# Tuning a minibinder against a bacterial DUF1311 protein

The target was a bacterial protein containing a DUF1311 domain, and the sequence used may represent just one domain of it.

Target sequence: MRAVIFILSLLALPLSAKNHPTAECRWLYDRMAALKLAIKQGDALGTREELARWQVEFHNKQCHQYDY

The binder was a helical minibinder of 93 residues.

Starting sequence: SSEVVRRFIEAIRAHMERLRRLDSPEARRLIEIMERAAELAKRGVEDALEALELVLRAVRKYLPSDSEIYTAFRSEFVFFRIELRRLIRRRSQ

A model of the two together, with the target as the first chain:
């Protein structure tokens, strides 16, 4: 019984493990989040253009693959 | 004055130096606006936010939207605006 629970816990680790972002992808994500919040709050002058610029970089570095 | 305002004024002056090298009517007009913005920003955080918005509008008006100079201004000053708005929110809480 205890050995089965331990084995199931080991099998669960890969299925529940977070795919942690690189430092670069975390930095890009946080920068984009600040811009998105500013847009939501009505602060749009230049902000949408800047967000679009960083979204291209986020895509080019394949940052979508991570868990944030 | 706060550290964010000091950094903003320093950024204004650095960009004015870059603009002087262009030697164009658009750049001269921007420099005039940025000089007034730097003086306004010295008055405090609310005035610095007003000064920053003046600069962002002027940069969009007088610089081509696909220029490196426009992108450099936008990239720096959009984040200064975010920082200044956060300071104002904290003071109102």
């Amino acid at each position: 019984m205890r050995a089965v629970i331990f084995i199931l816990s080991l099998l669960a680790l890969p299925l529940s493990a977070k795919n942690h972002p690189t430092a670069e992808c975390r930095w890009l994500y946080d920068r984009m989040a600040a811009l998105k919040l500013a847009i939501k709050q009505g602060d749009a002058l230049g902000t949408r253009e800047e967000l679009a610029r960083w979204q291209v970089e986020f895509h080019n570095k394949q940052c979508h693959q991570y868990d944030y | 004055s706060s550290e964010v305002v000091r950094r903003f004024i320093e950024a204004i002056r650095a960009h004015m130096e870059r603009l002087r090298r262009l030697d164009s009517p658009e750049a001269r007009r921007l420099i005039e606006i940025m000089e007034r913005a730097a003086e306004l920003a010295k008055r405090g955080v609310e005035d610095a936010l007003e000064a920053l918005e003046l600069v962002l509008r002027a940069v969009r008006k007088y610089l081509p939207s696909d220029s490196e100079i426009y992108t450099a201004f936008r990239s720096e000053f959009v984040f200064f605006r975010i920082e200044l708005r956060r300071l104002i929110r904290r003071r109102s809480q």

The site on the target comprised a largely nonpolar helical patch (Arg31, Ala34, Leu35, Ala38), a loop (Asp43, Leu45, Gly46) and a charged helical stretch (Glu49, Glu50, Arg53). The binder laid helix 4 along this site, with helix 3 beside the loop.

Nothing was measured in a laboratory: all structures and effects on binding were computed. Each mutant was built from the best design so far and compared with it.

## Helix 2 and the face of helix 4

The first mutant changed the binder's Ile33 to Val, at a helix 2 position with no steady target contact. With this change introduced, predicted affinity rose. Valine made no steady contact either, though the binder's Phe79 now reached target Glu50 and its Arg81 stopped packing against target Leu45. The contacts did not explain the gain, which may have been indirect. Val33 was carried forward.

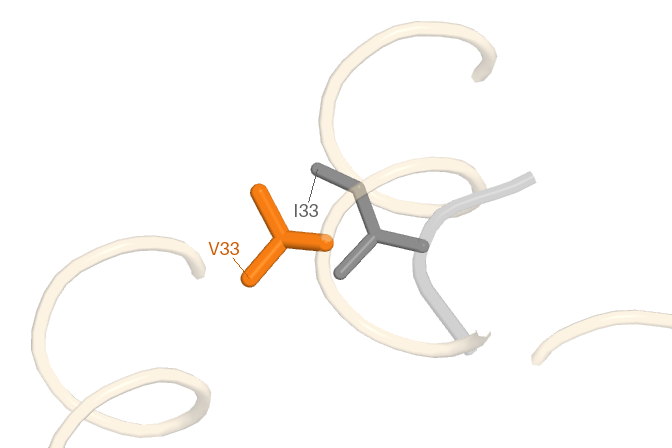
Ile33 to Val, with no target residue near enough to draw; close-ups show old side chains in gray, new ones in orange and target residues in blue. Throughout, dashed lines are the polar contacts of just the one model drawn; only those that persist from model to model count as bonds in the text.

The binder's Thr71, on helix 4, rested against target Arg53 and was changed to Glu. Incorporating this change was predicted to reduce affinity. The glutamate only grazed the arginine and formed no salt bridge. An opposite charge nearby was apparently no substitute for threonine's compact fit.

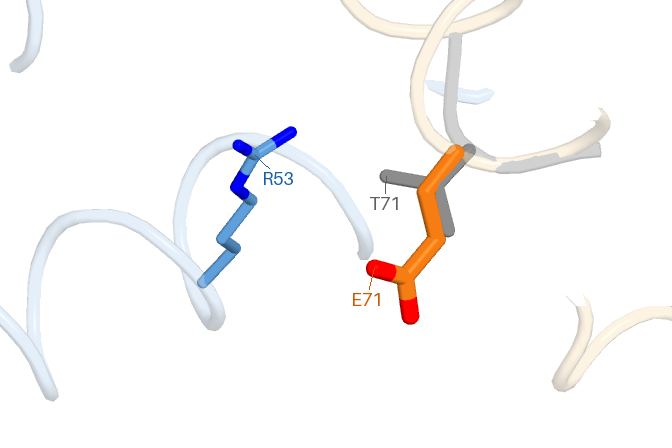
Thr71 to Glu beside target Arg53.

Next came Glu53 to Asp, Phe79 to Pro and Arg86 to Asn in the binder. Glu53 had brushed target Leu45, Phe79 had lain against Arg31, Leu35 and Glu50, and Arg86 had skimmed Ala34. The predicted effect on binding was strongly negative, and no reliable complex emerged. Proline removes the aromatic ring and disrupts helices, making it a plausible but unproven cause.

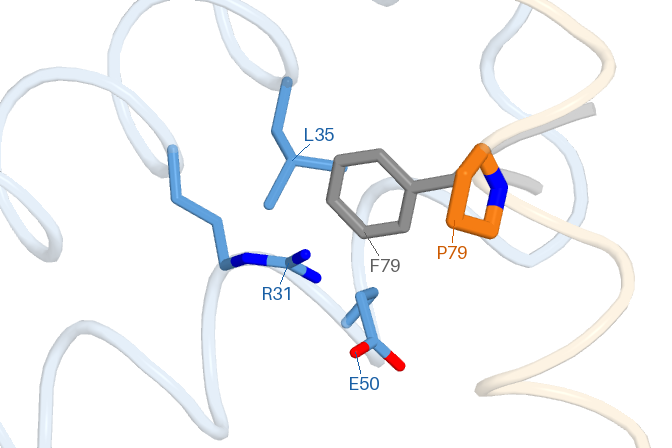
Phe79 to Pro, laid onto the earlier pose, with target Arg31, Leu35 and Glu50.

The binder's Arg74 was changed to Leu. It had packed against target Gly46 and Glu49 and formed salt bridges with Glu49 and Glu50, despite lying near the like-charged target Arg53. This mutant was likely a far poorer binder than the best design so far, with no dependable placement on the target. Leucine cannot pair with carboxylates, so the acidic pair probably needed the positive charge.

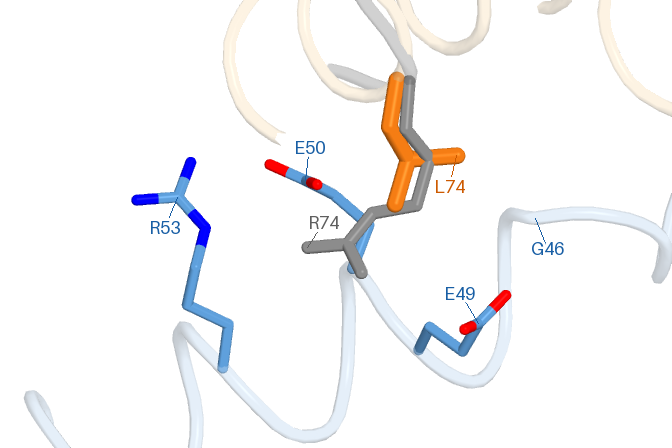
Arg74 to Leu, laid onto the earlier pose, with target Gly46, Glu49, Glu50 and Arg53.

## Helix 3 and the target loop

The binder's Arg60, which leaned on target Leu45, was changed to Glu. Once this change was made, the binder was predicted to hold the target much more loosely. Glu60 found no steady contact, and the binder also lost the hydrogen bond from Tyr70 to target Glu49 and the contact between Phe79 and target Glu50. A shorter, negative side chain probably covered the leucine poorly and suited the acidic surroundings less well.

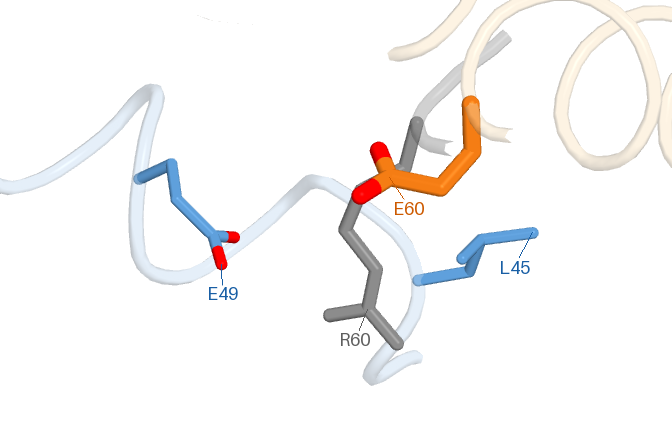
Arg60 to Glu near target Leu45 and Glu49.

Another mutant combined Leu52 to Val, Glu53 to Arg and Leu87 to Glu. Neither binder leucine had a steady target contact, while Glu53 brushed target Leu45 and, in the starting design, had sat near the like-charged Asp43. The predicted outcome was a gain in binding.

The binder's new Arg53 formed a salt bridge with target Asp43, while Val52 and Glu87 made no steady contact. Binder Tyr70, Val78 and Arg85 added packing against target Glu49, Glu50 and Gln41, respectively. The charge reversal was the most evident explanation, though it was never tested alone. All three changes were carried forward.

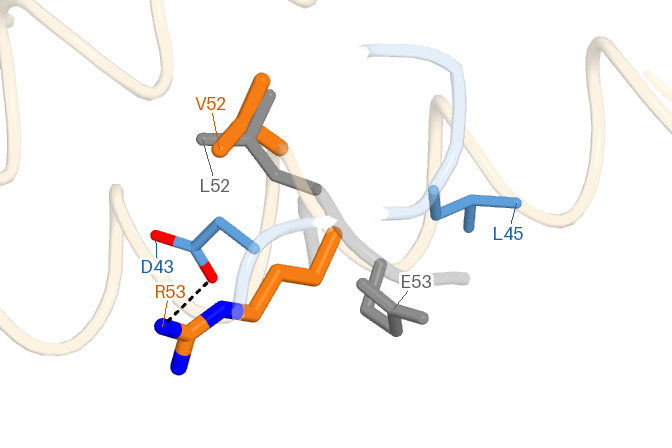
Glu53 to Arg and Leu52 to Val near target Asp43 and Leu45.

## The edges of the helix 4 contact

The binder's Arg86, only lightly in contact with target Ala34, was changed to Ser. With serine introduced, predicted affinity held about steady. Serine had no steady contact, while binder Arg85 gained a hydrogen bond to the backbone of target Gln41. Position 86 seemed to contribute little, and the arginine was kept.

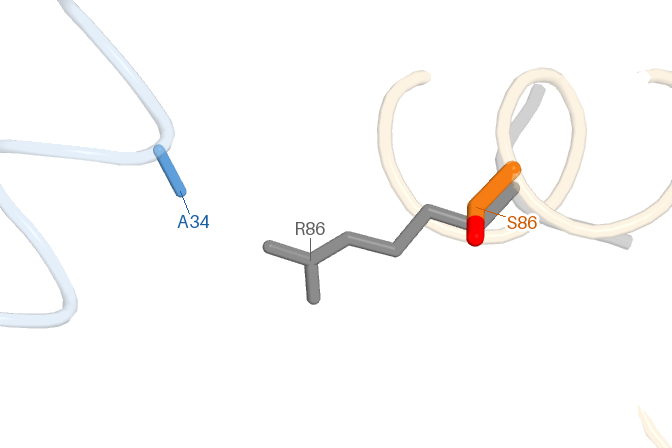
Arg86 to Ser near target Ala34.

At the other edge, the binder's Tyr70, which packed against target Glu49 and hydrogen-bonded to it, was changed to Phe. Incorporating phenylalanine was expected to reduce affinity. The ring lost steady contact, and the salt bridges from binder Arg74 to target Glu49 and from binder Arg53 to target Asp43 disappeared, although Arg81 gained one with Asp43. Since the change removed only a hydroxyl, that group probably anchored this edge.

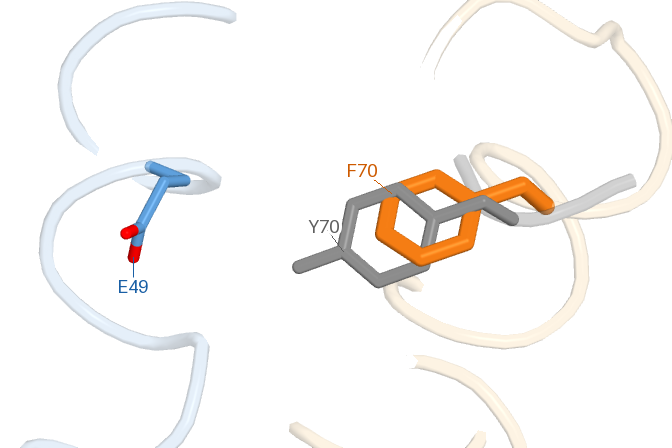
Tyr70 to Phe beside target Glu49.

## The middle of helix 4 and its neighbors

Leu56 to Val, Val78 to Thr and Arg81 to Tyr were made together. Binder Leu56 had grazed target Leu45, and Val78 had sat against Gly46 and Glu50. Arg81 had packed against Asp43 and hydrogen-bonded to Thr47 and the backbone of Asp43 and Leu45. The modelled effect on binding was strongly negative, leaving no trustworthy pose. All three changes faced the target loop, but this mutant could not separate their effects.

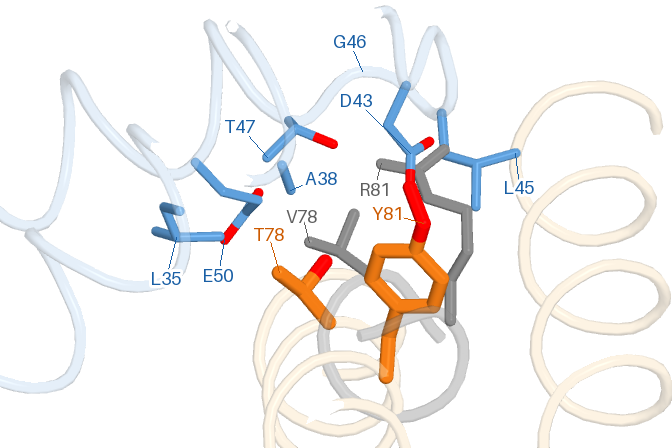
Arg81 to Tyr and Val78 to Thr, with target Leu35, Asp43, Leu45, Gly46, Thr47 and Glu50.

The binder's Phe79, lying against target Arg31, Leu35 and Glu50, was changed to Tyr. The result was likely a far poorer binder than the best design so far, and it could not be placed with confidence. The added hydroxyl may have lacked room or a hydrogen-bond partner in a closely packed spot.

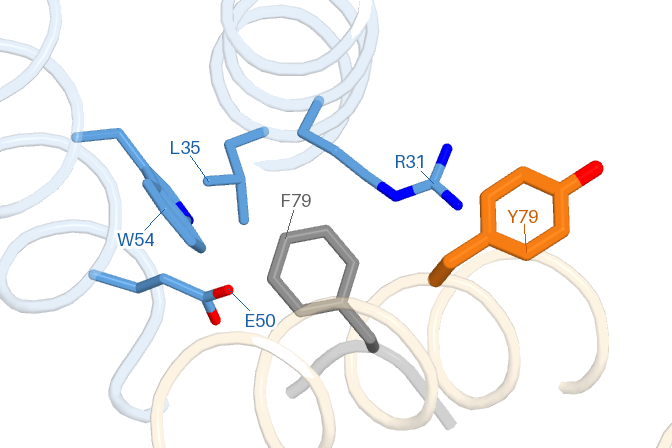
Phe79 to Tyr among target Arg31, Leu35, Glu50 and Trp54.

Val78 to Thr was then made alone, where the binder's valine met target Gly46 and Glu50. Once threonine was in place, the binder was predicted to bind much more loosely. Thr78 only skimmed target Leu35, Leu45 and Thr47, and the Arg53 salt bridge, Arg60 packing and Tyr70 hydrogen bond made by the binder were lost. Threonine resembles valine in shape, so its polarity, or its weaker preference for helices, was the probable cause. This change could have accounted for much of the loss in the triple mutant that contained it.

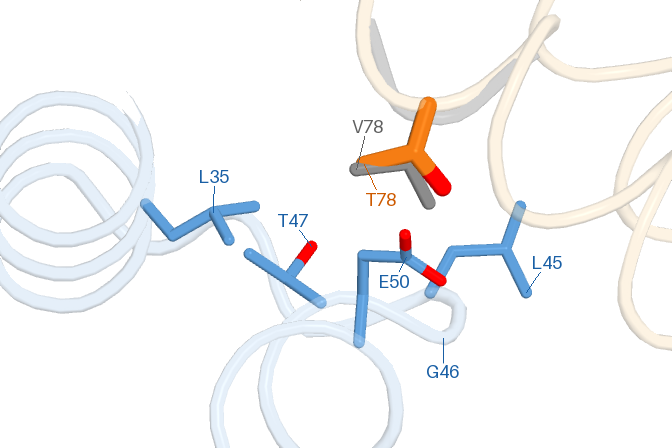
Val78 to Thr with target Leu35, Leu45, Gly46, Thr47 and Glu50.

The following mutant carried Leu56 to Phe, Phe79 to Leu and Ile82 to Tyr. Binder Leu56 had brushed the target loop, Phe79 had met target Arg31, Leu35 and Glu50, and Ile82 had covered Ala34, Leu35 and Ala38. The computed outcome was a large loss of binding, with no credible complex. Shrinking one side chain while enlarging its helical neighbor may have spoiled the fit to the nonpolar patch.

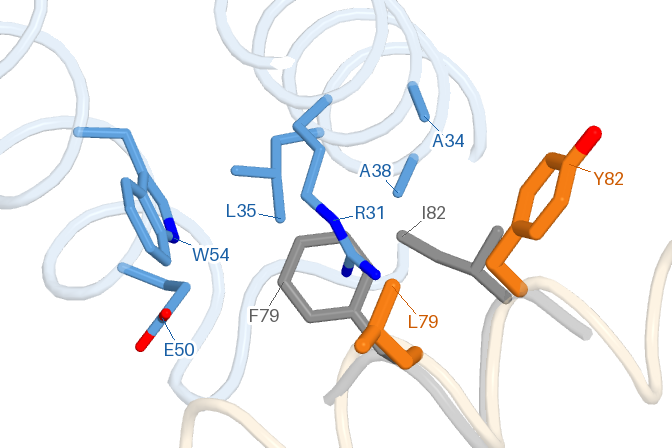
Phe79 to Leu and Ile82 to Tyr, laid onto the earlier pose, with target Arg31, Ala34, Leu35 and Ala38.

Three binder arginines were replaced together: Arg81 to Pro, Arg85 to Tyr and Arg89 to Leu. Arg81 had hydrogen-bonded to the target loop, Arg85 had lain against Gln41 and paired with Asp43, and Arg89 had just reached Gln41. With these changes introduced, predicted affinity fell sharply and no reliable pose remained. Lost positive charge near target Asp43 and a proline within the helix could both have contributed.

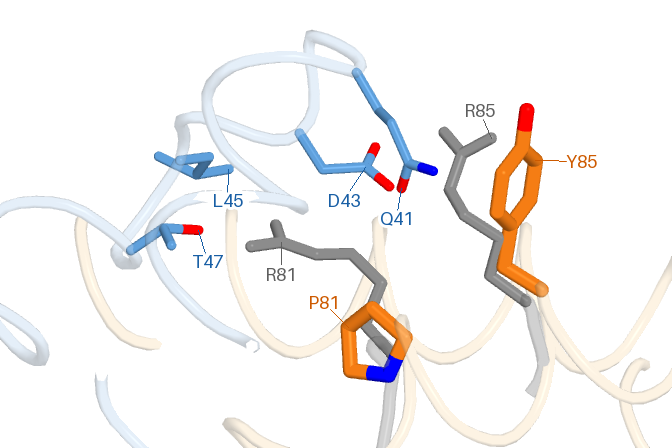
Arg81 to Pro and Arg85 to Tyr, laid onto the earlier pose, with target Gln41, Asp43, Leu45 and Thr47.

Arg81 to Tyr was also made alone, replacing the binder's hydrogen-bond donor to target Thr47 and the loop backbone. Incorporating tyrosine was predicted to reduce affinity. Tyr81 hydrogen-bonded to target Asp43 and packed against Asp43, Leu45 and Thr47, but the backbone bonds vanished, as did binder Arg53's salt bridge and Tyr70's hydrogen bond. The extra packing apparently could not replace arginine's ability to bond in several directions.

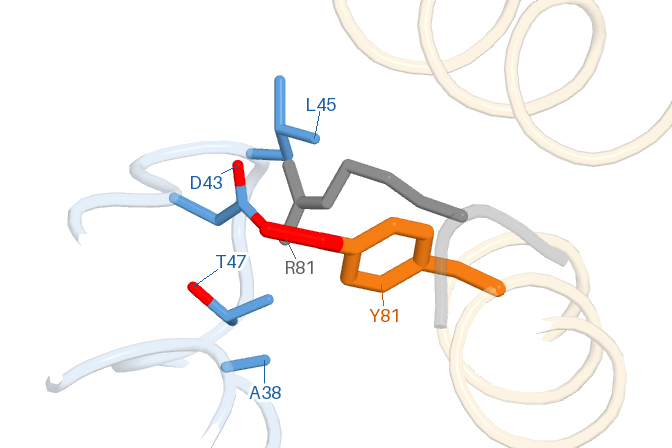
Arg81 to Tyr with target Ala38, Asp43, Leu45 and Thr47.

## Across the loop and the flanking helices

Arg60 to Lys, Ile82 to Val and Arg85 to Met were combined. These binder residues had contacted, respectively, target Leu45, the nonpolar patch, and Gln41 and Asp43. The predicted effect on binding was strongly negative. The binder shifted: Lys60 grazed target Ala44, Val82 met Arg31 and Leu35, and Met85 rested on Ala38. Binder positions 53 and 85 no longer paired with target Asp43, suggesting a weakened hold on the loop, though no single change could be blamed.

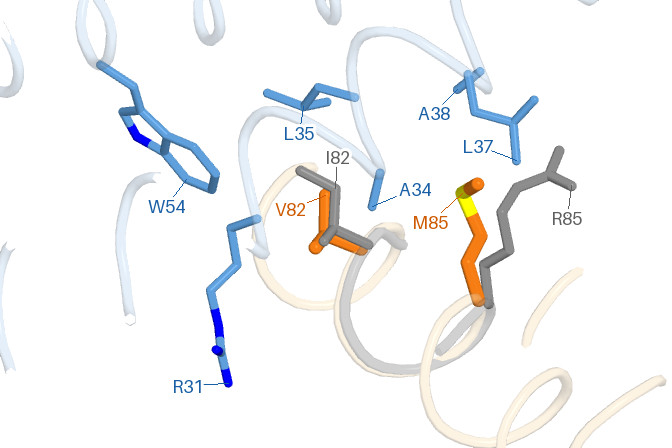
Ile82 to Val and Arg85 to Met, with the old binder laid onto the new pose, near target Arg31, Ala34, Leu35 and Ala38.

Another combination was Tyr70 to Glu, Phe79 to Arg and Arg86 to Asp. Binder Tyr70 had bonded to target Glu49, Phe79 had packed against Arg31, Leu35 and Glu50, and Arg86 had skimmed Ala34. This was likely a far poorer binder than the best design so far, and its position on the target was unresolved. Like charges may have clashed, with Glu70 facing target Glu49 and Arg79 facing target Arg31.

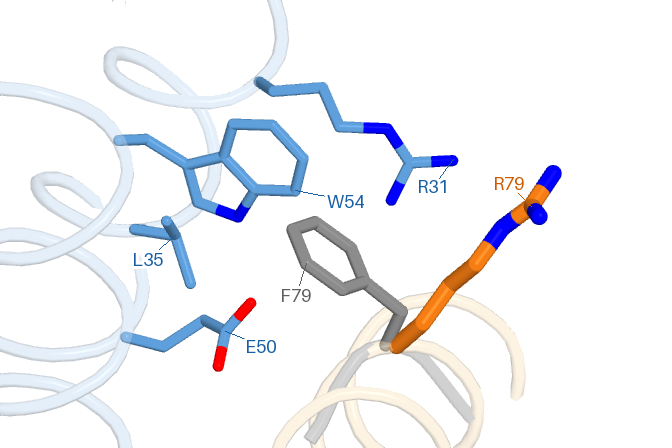
Phe79 to Arg, laid onto the earlier pose, with target Arg31, Leu35, Glu50 and Trp54.

Arg57 to Met, Arg74 to Asn and Arg81 to Tyr altered binder residues that had touched target Leu45, paired with Glu49 and Glu50, and bonded to the loop backbone, respectively. Once these were made, the binder was expected to bind far more loosely, without a dependable pose. Tyr81 alone had cost less, so the other changes probably added to the loss. Asparagine, like leucine earlier, left position 74 uncharged.

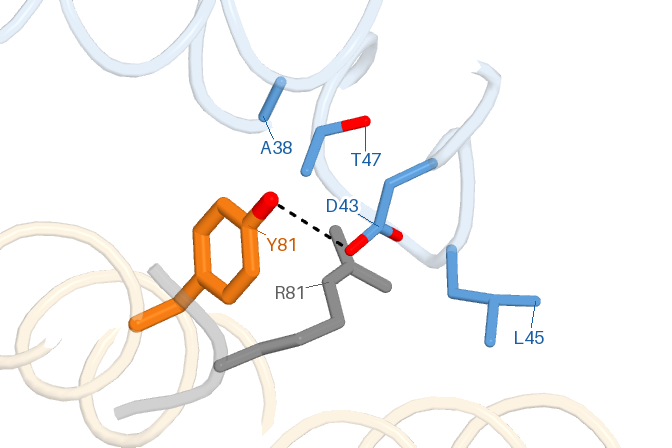
Arg81 to Tyr near target Ala38, Asp43, Leu45 and Thr47.

The binder then received Arg53 to Val, Ile82 to Arg and Arg89 to Phe. Its Arg53 had paired with target Asp43, Ile82 had covered the nonpolar patch, and Arg89 had brushed Gln41. The predicted outcome was a large loss of binding, with no convincing complex. Removing a salt bridge and placing a charge over nonpolar residues were both plausible causes.

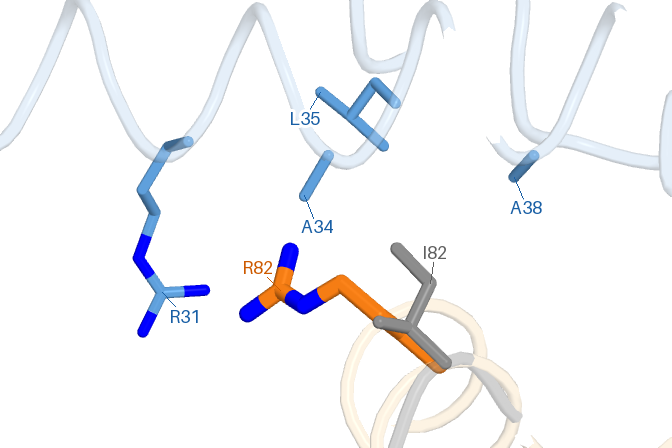
Ile82 to Arg, laid onto the earlier pose, with target Arg31, Ala34, Leu35 and Ala38.

## What the target wants from a binder

The best design overall carried Ile33 to Val, Leu52 to Val, Glu53 to Arg and Leu87 to Glu. It was predicted to bind far better than the starting design, and its interface was modelled with confidence.

Final sequence: SSEVVRRFIEAIRAHMERLRRLDSPEARRLIEVMERAAELAKRGVEDALEAVRLVLRAVRKYLPSDSEIYTAFRSEFVFFRIELRREIRRRSQ

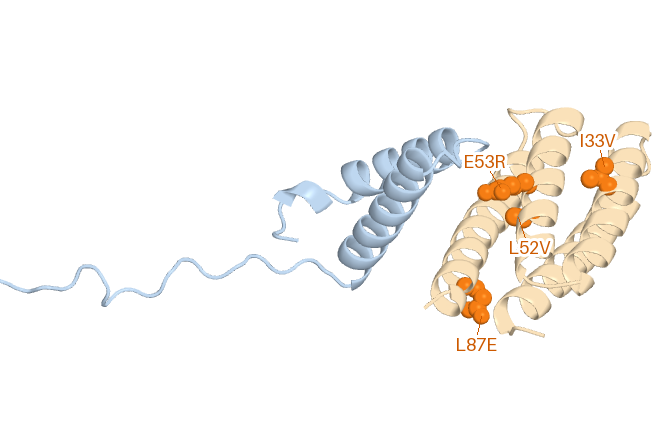
The final complex, with the target in pale blue, the binder in pale orange and side chains that differ from the start as orange spheres.

The predictions favored a nonpolar center on the binder's helix 4: Val78 against target Gly46 and Glu50, Phe79 against Arg31 and Leu35, and Ile82 over Ala34, Leu35 and Ala38. Introducing a hydroxyl at 78 or 79 was enough for a large predicted loss, while the case for Ile82 rested on combined changes.

Around that center, they favored binder arginines: Arg74 for target Glu49 and Glu50, Arg81 for the loop backbone and Thr47, Arg60 against Leu45 and, on less direct evidence, Arg53 and Arg85 for Asp43. At the charged edge, they favored the hydroxyl of the binder's Tyr70 and the compact Thr71, with Ser75 bonding to target Glu50 and Arg53. Binder position 86 tolerated serine.

The predictions argued against acidic side chains facing the target loop, uncharged replacements for the binder's Arg74 and Arg81, polar groups in the nonpolar center and, probably, proline within helix 4.